Mutating a nanobody against a nitrite reductase subunit

The target is the small subunit of bacterial assimilatory nitrite reductase (NAD(P)H).

Target sequence: MNWLDICALEEINVLGSRIIAGPKGDIAIFRTSNDEVFALDDRCPHKGGPLSQGLIYGKRVACPLHNWQIELESGEAVAPDVGCAHRHHAKVESGRVLLAFAQRN

Starting nanobody, numbered sequentially along its chain: DVQLVESGGGLVQAGGSLRLSCAASGFTIGDYSMYWGRQAPGKGREWVSGINKNGNSTAYASSVKGRFTISRDNAKNTLYLQMNNLKPEDTALYYCAKFKGPDSYDLYWGQGTQVTVSS

In silico complex, binder last:
Amino acid sequence: MNWLDICALEEINVLGSRIIAGPKGDIAIFRTSNDEVFALDDRCPHKGGPLSQGLIYGKRVACPLHNWQIELESGEAVAPDVGCAHRHHAKVESGRVLLAFAQRN
Amino acid sequence: DVQLVESGGGLVQAGGSLRLSCAASGFTIGDYSMYWGRQAPGKGREWVSGINKNGNSTAYASSVKGRFTISRDNAKNTLYLQMNNLKPEDTALYYCAKFKGPDSYDLYWGQGTQVTVSS
């Protein structure tokens, strides 16, 4: 994987996100309350709402438009909803947030 | 043939300015978001800045925000990075990049231009 150093972990608010522009729109990097990071295309699989503006709880984010819940680890909508936000790889290493773009979910 | 050729690097004293250029050929930059990254010795490649297709949305690493300005001239097929108030920490090989296609998450990086900031 080709890891890209994005920022210090502290630059992403807890339960917040940071945006990187991608080829099909923005990519959001989310920070959980446990300081885990996850990266998804910043559009809800329902109608494209910006997941980065949604509420993060546990390892899920609720889309701000229609409150679909999306699993941060997989990008998949929580049942009974169906759909997937494109997932990328993110990790914290030595206090830095690293991103690797994924070609497919 | 797709090419990204960076230029404008050099040796500059702290507090100085440089303007980097990225000349693109083999594709139309107006179809792509464009990026600057940098790599200092012994470190991984760091994202520095990005700009969307029409130039109305820009983003910066916090370490450079307020000092660096990304811009594009789609008519000249060229990407720019204006670097002001340079610091020794900015010393790195600077690359421009694009995704390989509009539906691809693979990045294509240029050859890089060296920026060295002396204290």

Every structure and binding outcome here comes from computation rather than experiment.

The first trial, S104Q, strengthens the predicted association relative to the starting design. In the binder's CDR3 loop, old and new side chains alike only graze target Pro23 and Gln103. Neighbouring binder Tyr105, however, gains packing against target Asp41, so the benefit may be indirect. This variant becomes the current lead.

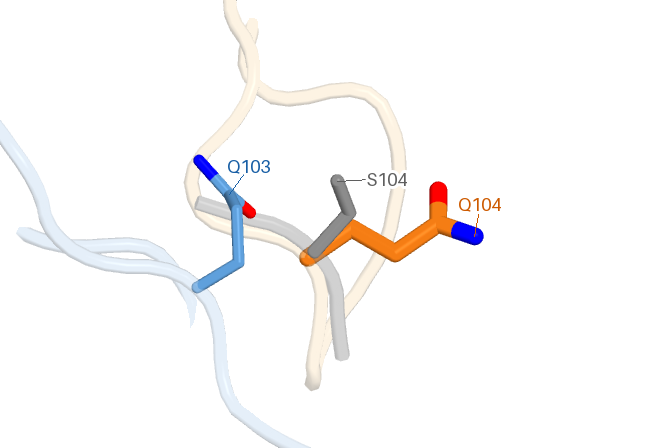
S104Q beside target Gln103, with the old side chain gray, the new one orange and the target blue. Throughout, dashed lines are the polar contacts of just the one model drawn; a bond that most other predictions lack is treated as absent in the text.

Predicted affinity after Y105T stands far below that of the current lead. Binder Tyr105 lies against target Pro23, Ile27, Asp41, His86, His88, Phe101 and Gln103, hydrogen bonding to Asp41 and, through its backbone, to Gln103. Threonine is probably too short to fill this pocket, and no reliable complex emerges.

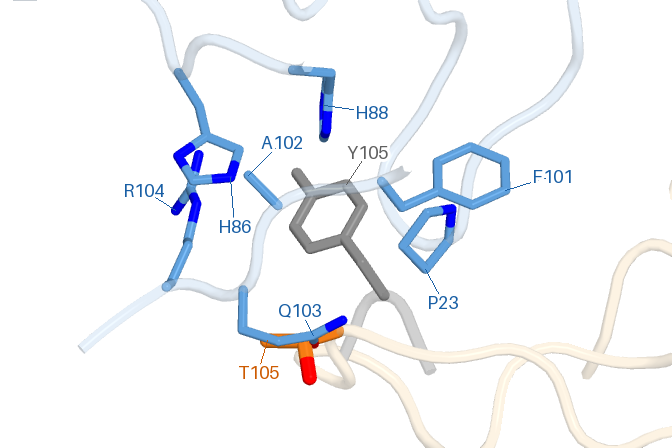
Y105T overlaid on the earlier pose, near target Pro23, His86 and His88.

If S33W is applied, binding is expected to drop sharply. In CDR1, a hydrogen bond to the backbone of target Gly22 gives way to packing on Ala21. Binder Arg45, Trp47 and Tyr105 lose packing on target Leu4, Ile6 and Asp41, respectively, suggesting that the bulky ring shifts the wider interface.

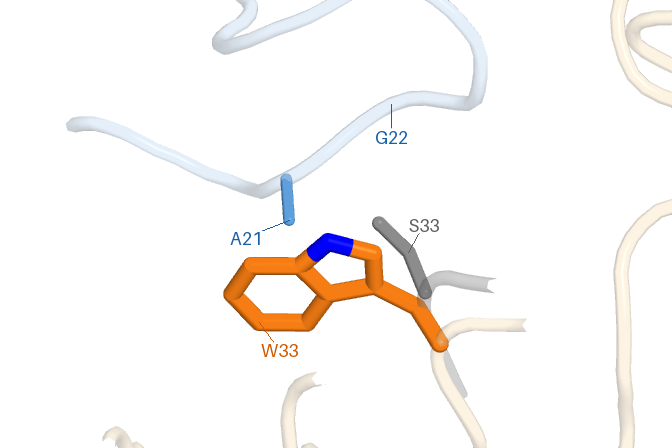
S33W with target Ala21 and Gly22.

Relative to the current lead, Y105V greatly weakens the predicted association. Valine is hydrophobic, but has neither a ring to lay against target His86 and His88 nor a hydroxyl for Asp41. The binder can no longer be placed with confidence.

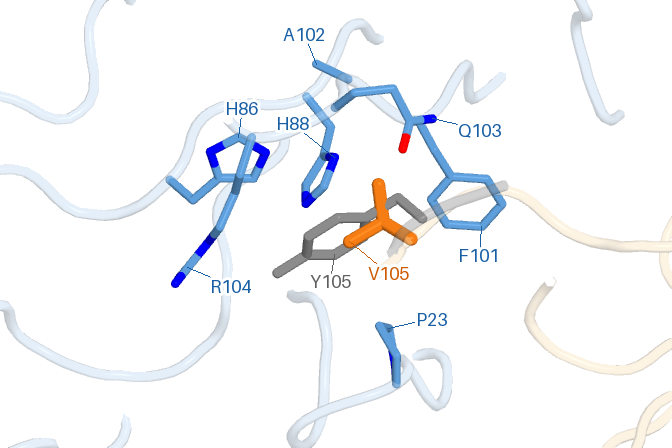
Y105V overlaid on the earlier pose, near target His86, His88 and Phe101.

Computed affinity after D106H falls far below the current lead's. Asp106 in CDR3 rests against target Gln103 and hydrogen bonds to it. A larger, mostly neutral ring may suit that partner poorly, though the variant's structure is too uncertain to tell.

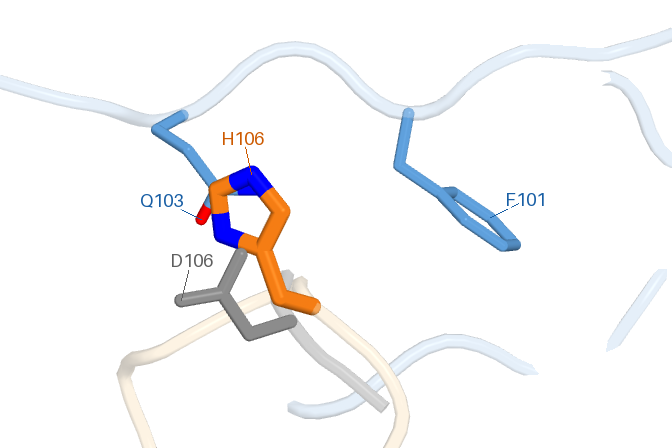
D106H overlaid on the earlier pose, near target Phe101 and Gln103.

With F99V, binding is predicted to go down steeply. The binder's Phe99, in CDR3, covers target Gly22, Pro23 and Phe101, a nonpolar patch suited to a flat ring. Valine likely cannot span it, and no dependable binding mode is found.

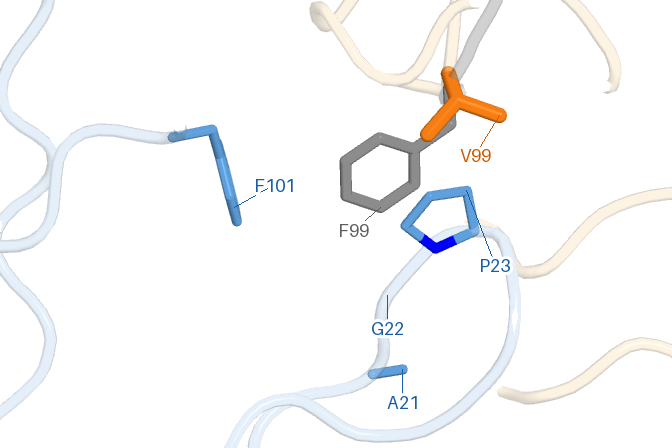
F99V overlaid on the earlier pose, near target Gly22, Pro23 and Phe101.

Compared with the current lead, Y105M leaves the modelled association much weaker. Methionine is long and flexible, yet cannot reproduce tyrosine's flat face or its hydrogen bond to target Asp41. The placement is unreliable, suggesting that hydrophobic length is not enough.

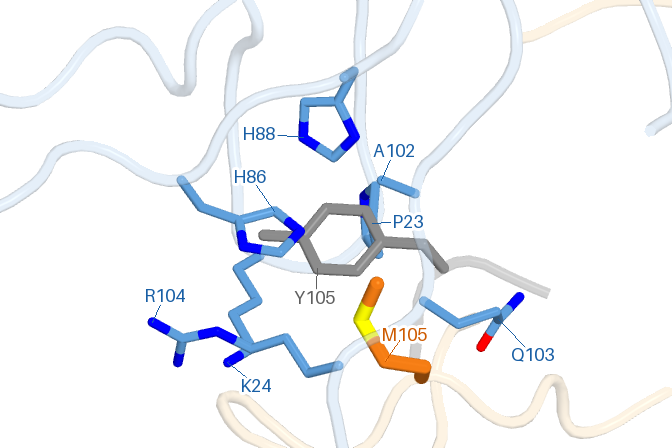
Y105M with target Pro23, His86 and His88.

Affinity after Y105H is predicted to sit far below the current lead's. Histidine keeps an aromatic ring and can donate a hydrogen bond, but probably falls short of target Asp41. There is no trustworthy complex in which to check this.

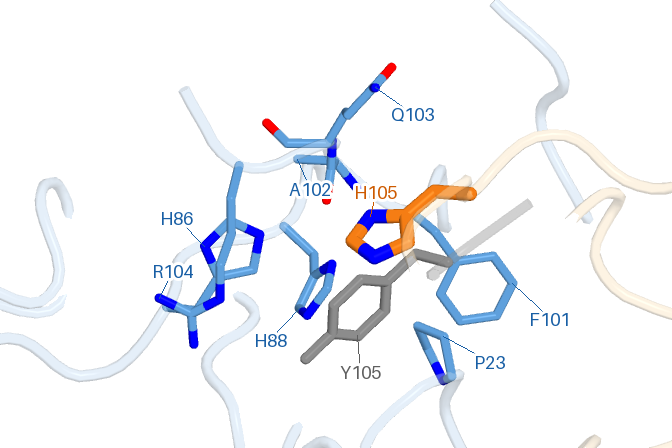
Y105H with target His86, His88 and Gln103.

If the binder takes F99I, predicted binding falls heavily. Isoleucine is larger than valine, yet it too yields no settled arrangement. The patch at target Gly22, Pro23 and Phe101 seems to need phenylalanine's shape as well as its nonpolar character.

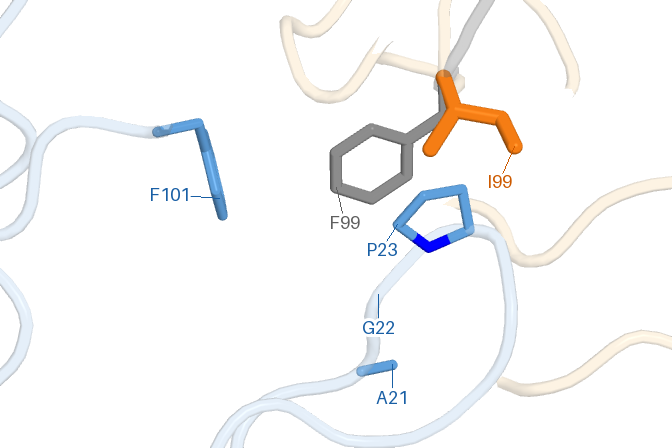
F99I overlaid on the earlier pose, near target Gly22, Pro23 and Phe101.

Relative to the current lead, P102K weakens the predicted association. Either residue at this CDR3 position only brushes target Pro23 and Lys24, but binder Arg45 loses packing on target Leu4, as does binder Tyr105 on target Asp41. Removing proline may loosen the loop, and a positive charge near Lys24 may be unwelcome.

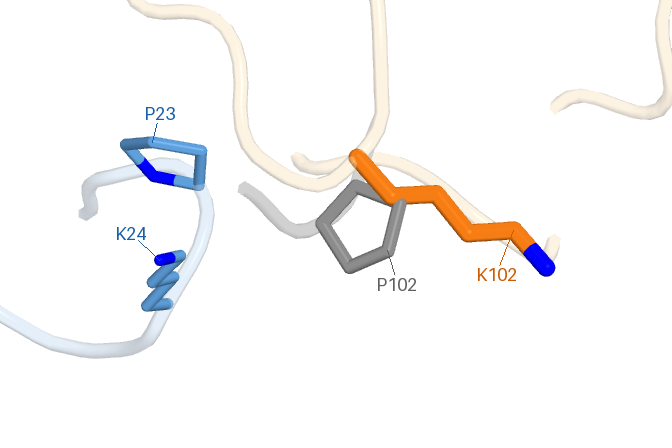
P102K with target Pro23 and Lys24.

Modelled affinity after Y35Q lies far below the current lead's. Tyr35 in CDR1 contacts target Ile20, Ala21 and Phe101 and hydrogen bonds to the Ala21 backbone. Glutamine gives no convincing complex, perhaps because an amide cannot replace a ring against these nonpolar residues.

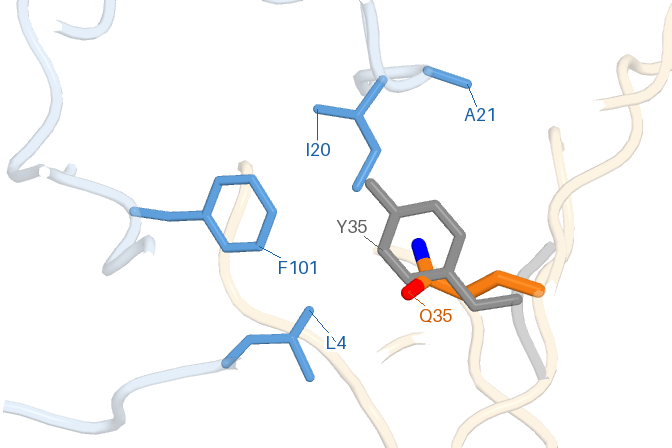
Y35Q overlaid on the earlier pose, near target Ile20, Ala21 and Phe101.

If K53T is applied, predicted binding stays about flat. Lys53 in CDR2 only skims target Pro23, and threonine makes no lasting contact, so there is apparently little to lose. The mutation is not kept, and the current lead still carries S104Q alone.

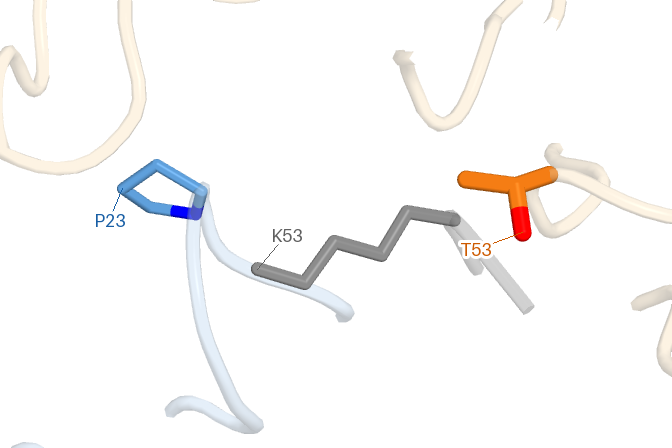
K53T with target Pro23.

Against the current lead, Y35W greatly weakens the computed association. Tryptophan keeps the hydrogen bond to target Ala21 and the contacts with Ile20 and Phe101, trading packing on Ala21 for Leu4. Binder Ser62 gains packing and a backbone hydrogen bond with target Glu11, but binder Trp47 and Tyr105 lose packing on target Leu4 and Asp41, respectively. The larger ring may disturb more than it adds.

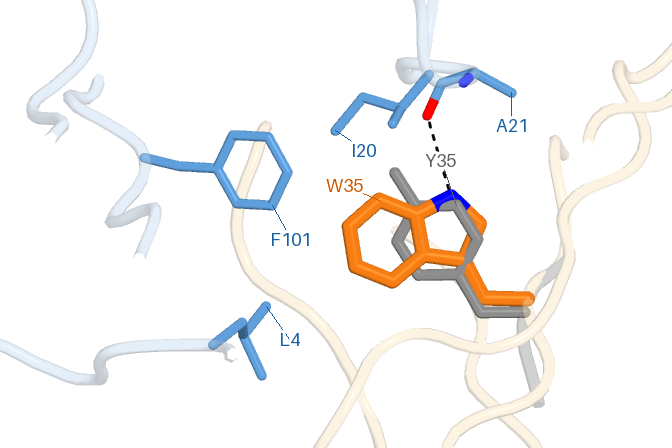
Y35W with target Leu4, Ile20, Ala21 and Phe101.

Predicted affinity after G101I stands far below the current lead's. Gly101 in CDR3 hardly meets target Pro23, and the variant cannot be positioned reliably, so contacts do not explain the loss. The loop may need glycine's small size or backbone freedom.

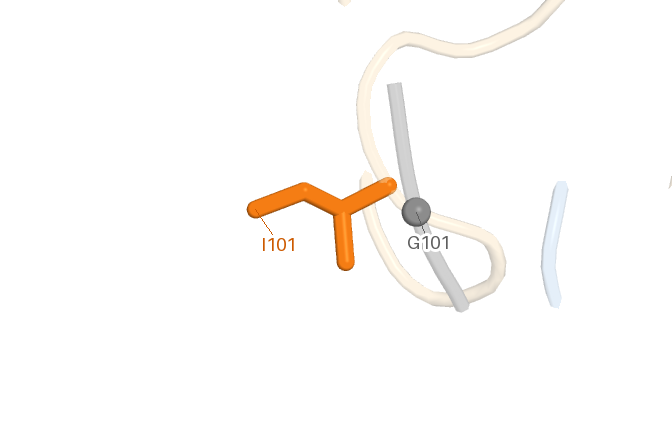
G101I overlaid on the earlier pose, with no target residue close enough to draw.

With F99A, binding is expected to decline steeply. A methyl group replaces the ring that covers target Gly22, Pro23 and Phe101, and the complex becomes uncertain. As with valine and isoleucine, lost aromatic surface is a plausible cause.

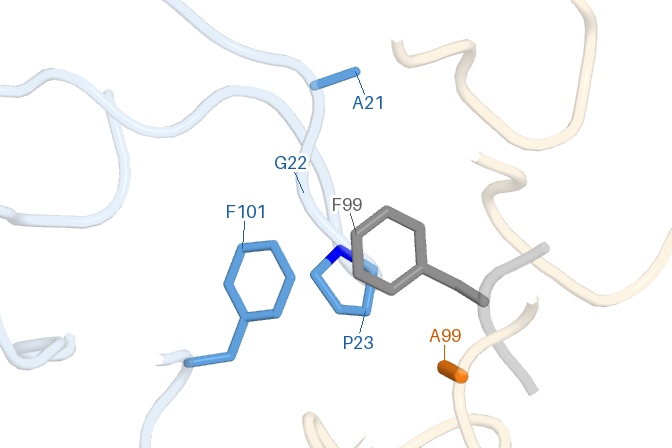
F99A with target Gly22, Pro23 and Phe101.

Relative to the current lead, Y35D severely weakens the predicted association. Aspartate holds no persistent contact where tyrosine engages target Ile20, Ala21 and Phe101. It is probably too short, and burying its charge among nonpolar groups would be costly.

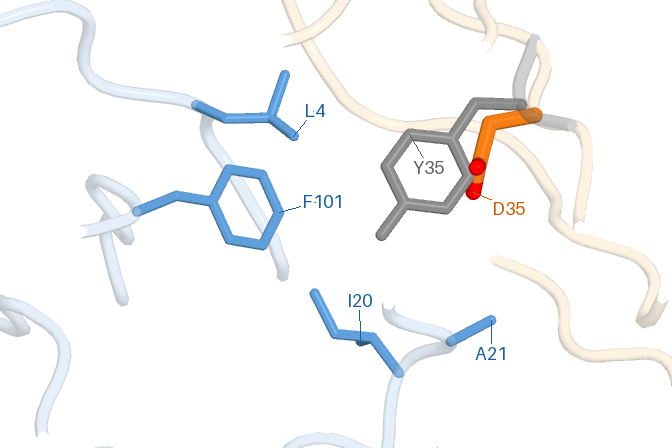
Y35D with target Ile20, Ala21 and Phe101.

Computed affinity after Y105E is far lower than the current lead's. No credible binding mode appears. Besides removing the ring, glutamate puts a negative charge in place of a hydrogen bond donor, which could repel target Asp41.

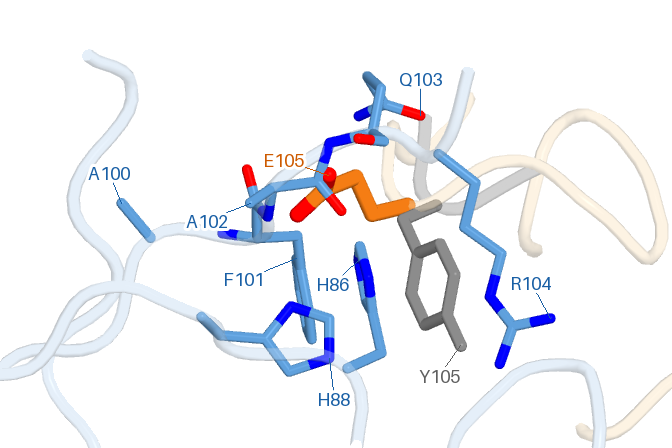
Y105E overlaid on the earlier pose, near target His86, His88 and Arg104.

If Y105Q is applied, predicted binding drops sharply. Glutamine is neutral, yet leaves the binder's placement just as unresolved, so charge alone is unlikely to explain the glutamate result. Every replacement here lacks tyrosine's combination of a ring and a hydroxyl that reaches target Asp41.

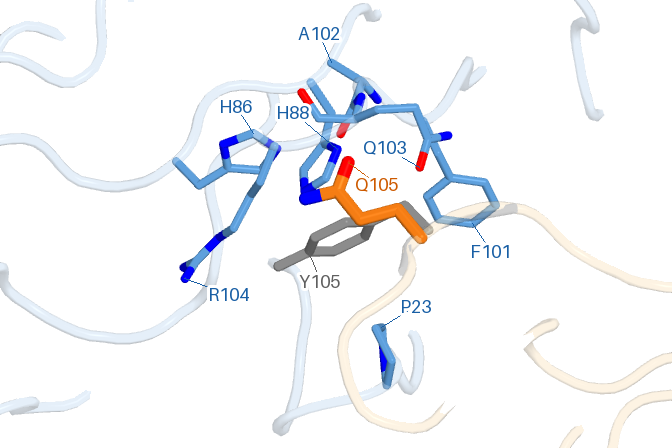
Y105Q overlaid on the earlier pose, near target Pro23, His86 and His88.

Relative to the current lead, K53V strengthens the predicted association. A glancing CDR2 contact moves from target Pro23 to Lys24. Binder Tyr35 gains packing on target Leu4, while binder Asp103 loses packing on target Lys24. Threonine also removes the charge without benefit, so valine's nonpolar character may matter, though its own contacts explain little. The mutation is kept.

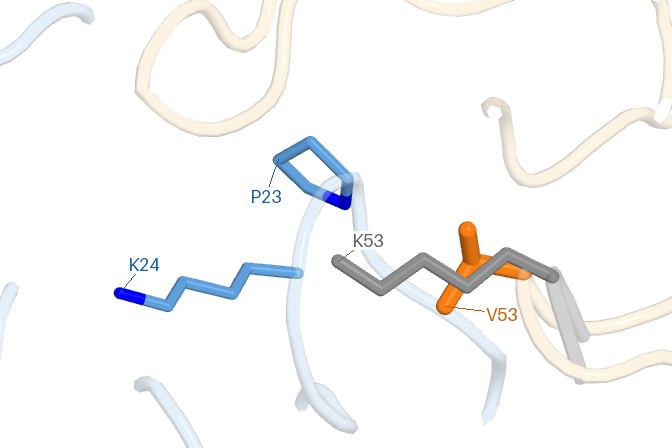
K53V with target Pro23 and Lys24.

The best design overall is S104Q/K53V, with a confidently modelled interface and predicted binding far better than that of the starting nanobody.

Its sequence: DVQLVESGGGLVQAGGSLRLSCAASGFTIGDYSMYWGRQAPGKGREWVSGINVNGNSTAYASSVKGRFTISRDNAKNTLYLQMNNLKPEDTALYYCAKFKGPDQYDLYWGQGTQVTVSS

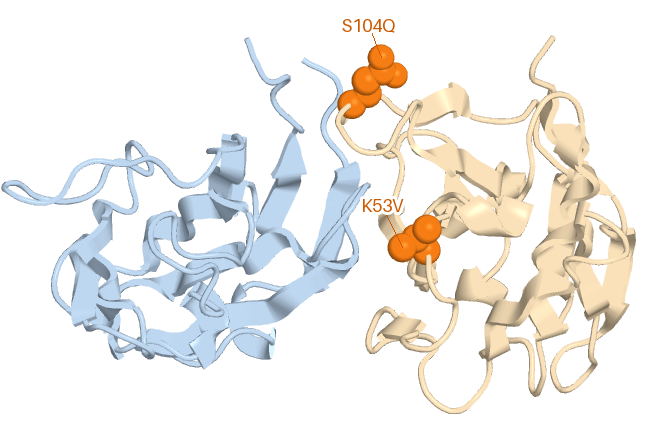
The whole complex, with the target pale blue, the binder pale orange and the S104Q/K53V side chains as orange spheres.

The predictions favor a binder that keeps three aromatic residues: Tyr105 in the pocket lined by target Asp41, His86 and His88, Phe99 across target Gly22, Pro23 and Phe101, and Tyr35 against target Leu4, Ile20 and Phe101 with its hydrogen bond to the Ala21 backbone. Around them, they favor the binder's small Ser33 and Gly101, rigid Pro102 and hydrogen-bonding Asp106.

The binder's framework also contributes in the model, although no trial tests it. Its Arg45 and Trp47 pair backbone to backbone with target Asp5 and join binder Trp109 around target Leu4, while binder Glu46 forms a salt bridge with target Arg96.

Predicted gains lie at the rim of the interface, with glutamine at binder position 104 and valine at 53. The predictions argue against adding bulk at 33 or 101, placing lysine at 102 or histidine at 106, and exchanging the three aromatic residues for aliphatic, polar, charged or differently sized aromatic side chains.